Q: The target is the tail terminator from unclassified Caudoviricetes.

Target sequence: MTYVGPPLPLLSSDVRAWLAAQFTAPEFQGVVFEQGPEPSKYPGRIVLVTPSQGGGLTAEFMFDQPSFQIHVIGEQSRDRRVNAAAEAAERLIYQVDRAILTAVWPQEIAGHHVTHMQRFGSGPSPLPTDSAGRAHFVATYLAEAESGYAR

Starting minibinder: SKEIARRTKRLIKVLGAFRGSDNSVVKFYAASPAALERRVPVLVRRADRFGLGDDLDAVLDAGEAGDEDEALRLLNALAQKIMEKMAEEARQ

The two are predicted to dock like this:
């Protein structure tokens, strides 16, 4: 079934795929990139890309400004490995942050002419660990892309 | 095209000179020098795509002549025409 309607903005799934394509080196083996609910039984590192509220709403000037949260969830670990797992998770969210902040603009992402991405807020921050003690970091970003739809 | 690139450079210069204006189109496109470089090419390409090159040239001519009030009036009219064309396209 083919979508028939106004052009859609850049989606969190598009950003997920764009990031996943950049994190293919052996050191990222076992990192999963998801846009949906956290896979509750996956023991390795997880990168979630989710939509966020509060993006700039100046899109009426031929641009969309969608915002996204990136969550990094550290690998499952036992007592003595907890610090190393947390350090690896922190490293990973900063590696994602660097990929976004040093990307060359403009570029095409899933057919969208994306002109910029930037931090939306203070950048990577820790959140409480889950009940299994997995490290959790979050950062929010604002994208800017040519709009196919005027408001 | 070479014409789009030339109009882009001219419009960046014209809008850059208007930084600090309370005009909403200027505020968006000229929010910073980096914003001009990233956003102005999109405006110019859309004007060209919709056959509004003459309208854009009028904005450029007025701005380069130092007639800021006329340039801003024409800029707002151009932006509105582009948005109307985009809305028409989206309904088809």
């Amino acid at each position: 079934m083919t979508y028939v309607g106004p052009p859609l903005p850049l989606l969190s799934s598009d950003v997920r795929a764009w990031l996943a394509a950049q994190f293919t080196a052996p050191e990222f083996q076992g990192v999963v990139f998801e846009q949906g609910p956290e896979p509750s039984k996956y023991p390795g590192r997880i990168v979630l890309v989710t939509p966020s509220q509060g993006g700039g709403l100046t899109a009426e000037f031929m641009f969309d400004q969608p915002s996204f949260q990136i969550h990094v969830i550290g690998e499952q670990s036992r007592d003595r490995r907890v610090n190393a797992a947390a350090e690896a998770a922190e490293r990973l969210i900063y590696q994602v942050d660097r990929a976004i902040l040093t990307a060359v603009w403009p570029q095409e992402i899933a057919g969208h002419h994306v002109t910029h991405m930037q931090r939306f807020g203070s950048g990577p921050s820790p959140l409480p660990t889950d009940s299994a003690g997995r490290a959790h970091f979050v950062a929010t970003y604002l994208a800017e892309a040519e709009s196919g739809y005027a408001r | 095209s070479k014409e789009i690139a030339r109009r882009t450079k001219r419009l960046i210069k014209v809008l850059g000179a208007f930084r600090g204006s309370d005009n909403s189109v200027v505020k968006f496109y000229a929010a910073s020098p980096a914003a001009l470089e990233r956003r102005v090419p999109v405006l110019v390409r859309r004007a060209d795509r919709f056959g509004l090159g003459d309208d854009l040239d009028a904005v450029l001519d007025a701005g380069e002549a130092g007639d800021e009030d006329e340039a801003l009036r024409l800029l707002n009219a151009l932006a509105q025409k582009i948005m109307e064309k985009m809305a028409e396209e989206a309904r088809q």

A: All structures and binding outcomes here are predicted from models of the complex, not measured.

Q: The first step swaps M to G at binder position 83, in helix 5, where methionine grazes the target's E60 and A150. Does that help or harm binding?

A: It harms predicted binding. Glycine brushes the target's E60 and F61. These marginal contacts explain little; glycine may destabilize the helix.

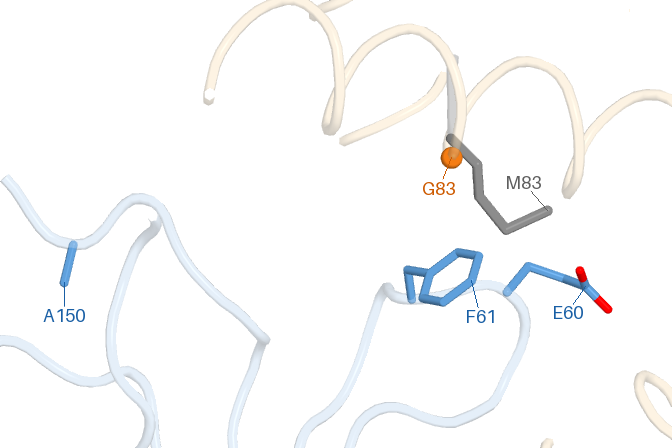
M83G, with the old side chain gray, the new one orange and target residues E60, F61 and A150 blue. These views use one predicted model apiece and draw its polar contacts as dashes; the description keeps to bonds found in a majority of the models.

Q: In helix 3, binder R38 rests against the target's T115 and H116. What follows from R to Q at position 38?

A: Probably weaker engagement. Glutamine keeps H116 but loses T115, which may outweigh new contacts elsewhere with the target's A150. The template, our best design so far, stays unchanged.

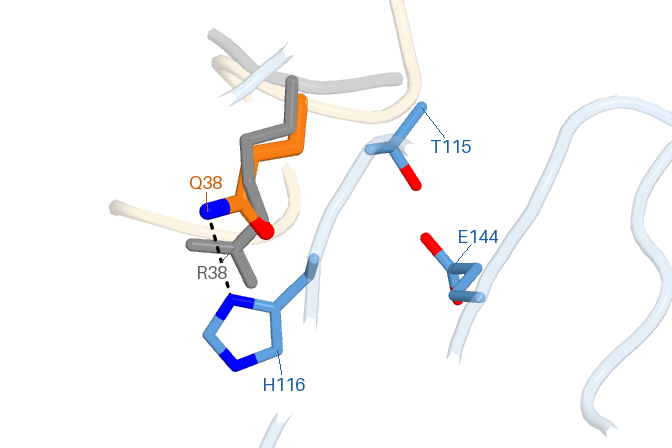
R38Q near target residues T115, H116 and E144.

Q: Next come F to W at position 28, in helix 2, and A to D at position 90. F28 meets the target's T58, F61 and F63; A90 has no steady contact. What is the net effect?

A: A predicted gain, and both swaps enter the template. W28 keeps the target's F61 and F63 and trades T58 for Q65 and E144, while D90 only skims P6. The larger ring plausibly covers more surface, but this step cannot separate the swaps.

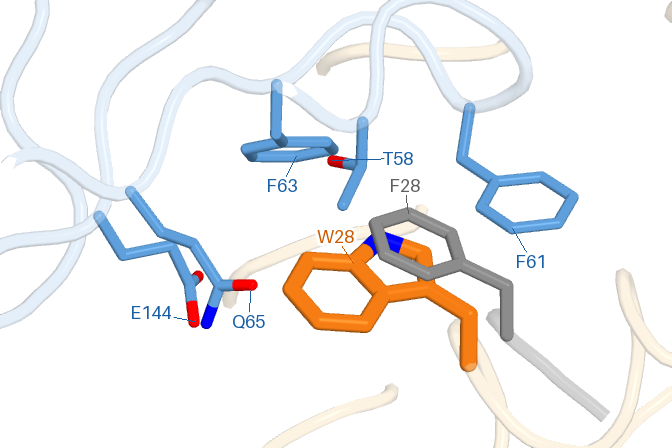
F28W among target residues T58, F61, F63, Q65 and E144.

Q: Does W to L at position 28 sacrifice binding strength, given tryptophan's contacts with the target's F61, F63, Q65 and E144?

A: Yes, predicted strength falls sharply, and the binder has no reliable placement. Leucine is hydrophobic too, but probably cannot replace a broad, flat ring.

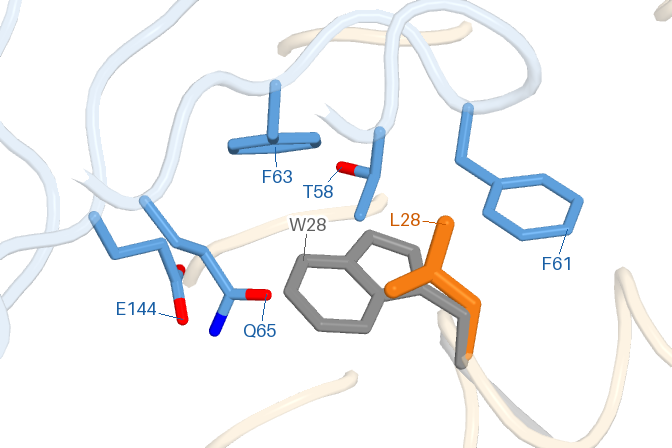
W28L, laid onto the earlier design's pose, with target residues T58, F61, F63, Q65 and E144.

Q: Take S to I at position 24 with V to I at position 42. S24 grazes the target's F61, and V42 sits against its F63 and E146. Is binding compromised?

A: Yes, severely in the prediction, with no dependable docking arrangement. Extra bulk might crowd either site, but neither swap can be singled out.

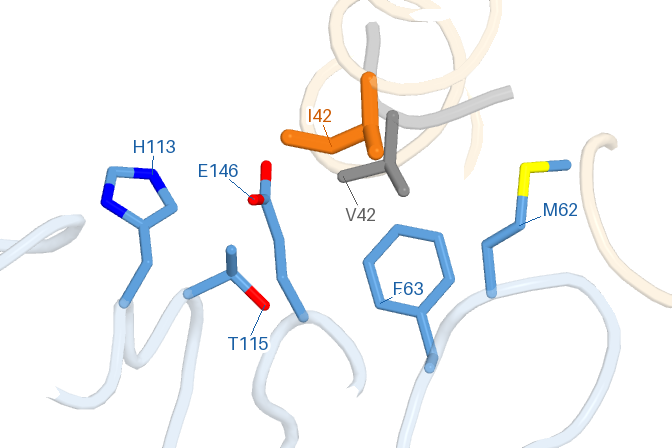
V42I beside target residues M62, F63, H113, T115 and E146.

Q: Does V to A at position 42, on its own, enhance binding where valine meets the target's F63 and E146?

A: No, it greatly reduces predicted binding. Alanine still touches both, but binder W28 loses the target's E144 and binder R46 no longer lies snugly against E146. Despite gains elsewhere, including a salt bridge from binder R38 to E144, the smaller side chain probably leaves the interface underfilled.

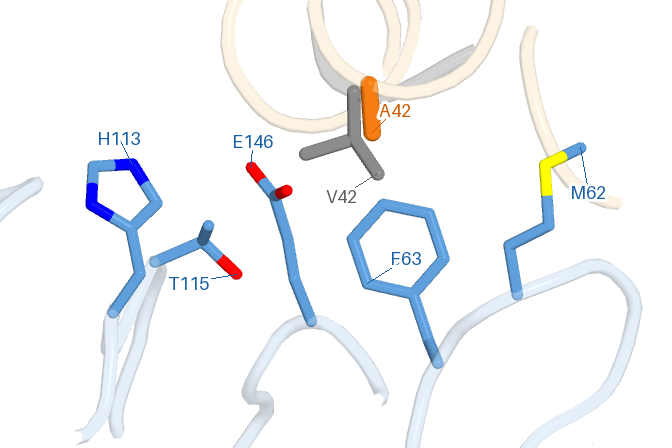
V42A beside target residues M62, F63, H113, T115 and E146.

Q: Does W to Q at position 28, replacing the ring against the target's F61, F63, Q65 and E144, help or harm?

A: It harms predicted binding badly, leaving the binder's position uncertain. With both leucine and glutamine faring poorly, this site appears to want an aromatic ring.

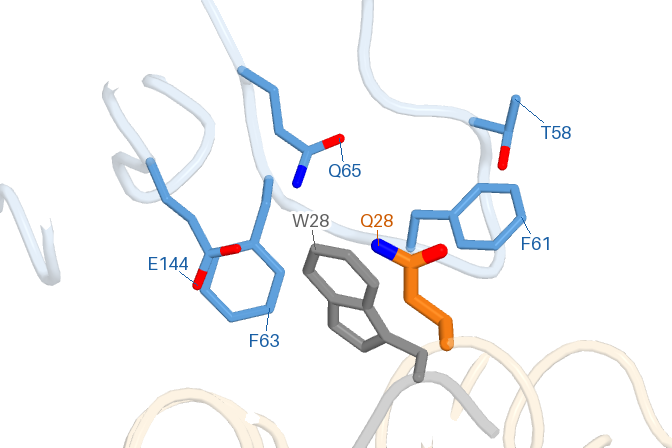
W28Q among target residues T58, F61, F63, Q65 and E144.

Q: Binder R46, in helix 3, touches the target's M62 and E146, forms a salt bridge with E146 and hydrogen-bonds to the S147 backbone. What follows from R to K at position 46?

A: Probably stronger engagement, so K46 joins the template. Lysine preserves all those interactions, and binder M86 gains the target's S147. The slimmer cation may fit more easily, though the contacts hardly distinguish the two.

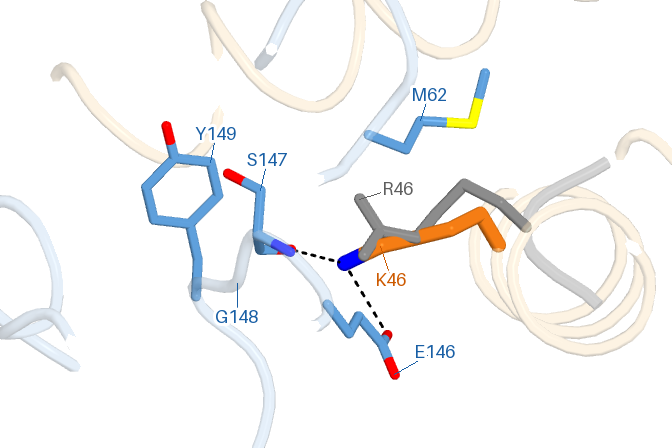
R46K with target residues M62, E146, S147, G148 and Y149.

Q: In this template, R38 lies against the target's T115 and H116 and hydrogen-bonds to the T115 backbone. What is the net effect of R to W at position 38?

A: A predicted loss. Tryptophan touches the same residues without the hydrogen bond, and its bulk seems to offer nothing in return.

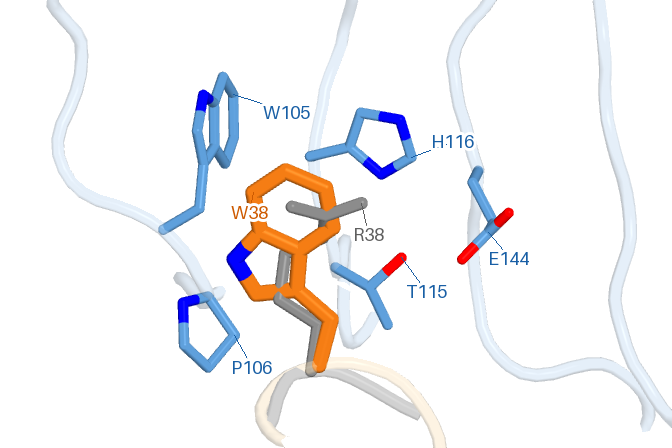
R38W near target residues W105, P106, T115, H116 and E144.

Q: Now R to K at position 39 comes with M to W at position 86. R39 touches the target's F63 and E144, with a salt bridge to the latter; M86 touches its M62 and S147. Is strength sacrificed?

A: Yes, predicted strength drops steeply. K39 retains F63 and the salt bridge but fits less closely against E144. W86 leaves M62 and lies along the target's S147, G148 and Y149, while binder A79 gains F61. Either lost contact could matter, so the cause is unresolved.

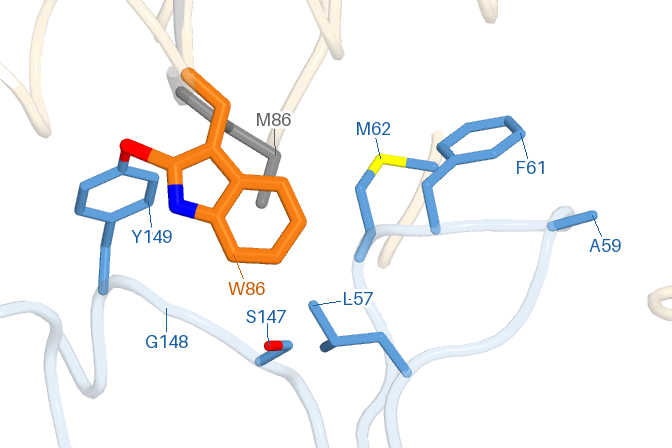
M86W with target residues L57, A59, F61, M62, S147, G148 and Y149.

Q: Does R to V at position 38 compromise binding, given arginine's contacts with the target's T115 and H116 and its backbone hydrogen bond?

A: It doesn't; predicted binding strengthens, and V38 enters the template. Valine keeps T115, gives up H116 and the hydrogen bond, and meets the target's W105. Binder R49 gains the target's G148 backbone and R151, and binder M83 gains F61. A compact hydrophobe may nestle against W105 in a way that arginine, glutamine and tryptophan do not.

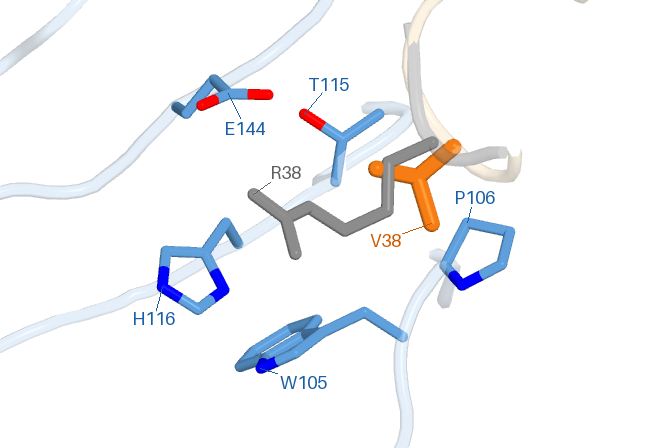
R38V near target residues W105, P106, T115, H116 and E144.

Q: On this template, does V to A at position 42, against the target's F63 and E146, enhance binding?

A: No, predicted binding again falls heavily. Alanine keeps both neighbors, yet binder W28 loses the target's E60, K46 loosens against E146, and R49 loses its hydrogen bond to G148. Valine probably supports the fit of the surrounding side chains.

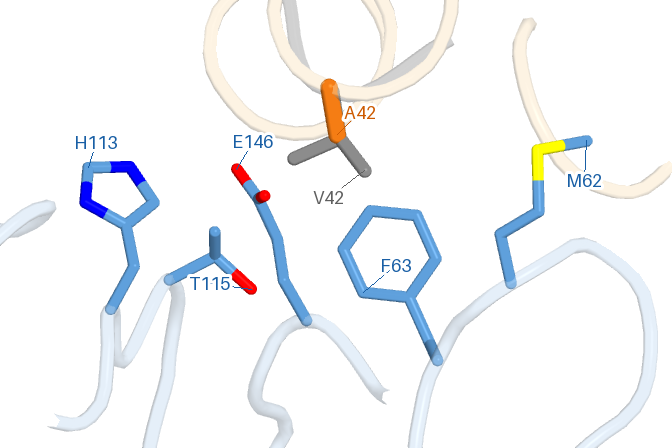
V42A with target residues M62, F63, H113, T115 and E146.

Q: K46 touches the target's M62, pairs with E146 and hydrogen-bonds to the S147 backbone. Does K to L at position 46 help or harm?

A: It does great harm in the prediction. Leucine touches the target's M62 and A150 but cannot form the salt bridge or hydrogen bond. Binder W28 and R49 also lose contacts, although M86 and D90 gain the target's Y149. Positive charge, shared by arginine and lysine, looks important here.

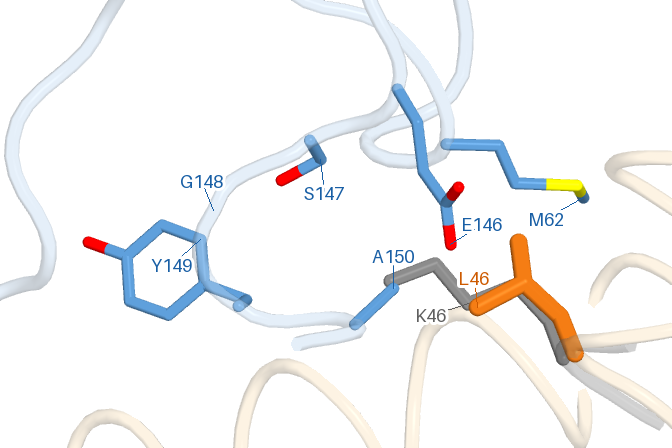
K46L with target residues M62, E146, S147, G148, Y149 and A150.

Q: Consider Y to V at position 29 with E to F at position 89. Y29 lies against the target's F61 and F63 and hydrogen-bonds to the F61 backbone. E89 meets the target's R151 through close contact, a salt bridge and a backbone hydrogen bond. What follows?

A: Probably far weaker engagement, as no trustworthy complex emerges. The swaps remove an aromatic hydrogen-bond donor and an acidic partner for R151; either could be responsible.

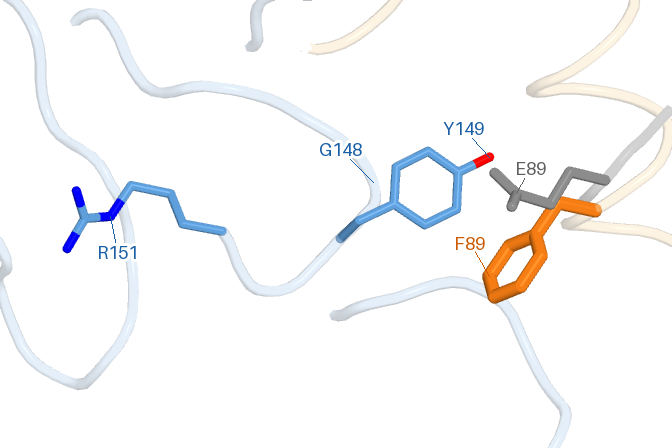
E89F beside target residues G148, Y149 and R151.

Q: What is the net effect of Y to E at position 29 alone, where tyrosine meets the target's F61, its backbone and F63?

A: A large predicted loss, with the binding position unsettled. Glutamate lacks both the ring and the hydroxyl donor, and its charge probably suits this hydrophobic patch poorly.

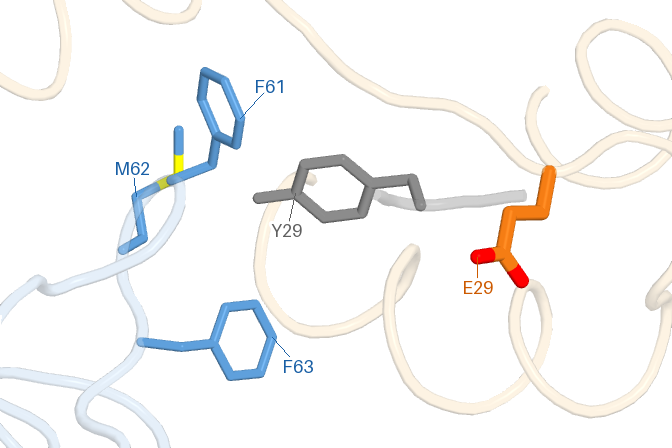
Y29E, laid onto the earlier design's pose, with target residues F61, M62 and F63.

Q: Which design comes out best overall?

A: The template carrying W28, V38, K46 and D90. It is predicted to bind far better than the start, with a confidently modeled interface.

Final sequence: SKEIARRTKRLIKVLGAFRGSDNSVVKWYAASPAALEVRVPVLVRKADRFGLGDDLDAVLDAGEAGDEDEALRLLNALAQKIMEKMAEEDRQ

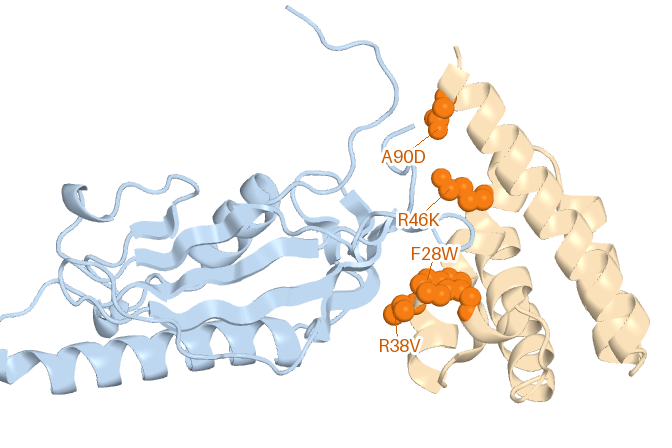
The final complex, with the target pale blue, the binder pale orange and side chains that differ from the start as orange spheres.

Q: What does this target want from a binder?

A: The predictions favor covering the target's F61, M62 and F63 with hydrophobic side chains and pairing with the acids beside them. On the binder, that means aromatic W28 and Y29, the latter also bonding to the target's backbone, and valine at 42. Position 46 wants a cation for the target's E146, with lysine preferred, and position 38 favors compact valine against the target's W105 and T115.

Binder R39 pairs with the target's E144, M86 covers M62, and E89 and D90 pair with R151, though no step isolates their contributions.

The predictions argue against leucine or glutamine at binder position 28, glutamate at 29, glutamine or tryptophan at 38, alanine at 42, leucine at 46 and glycine at 83.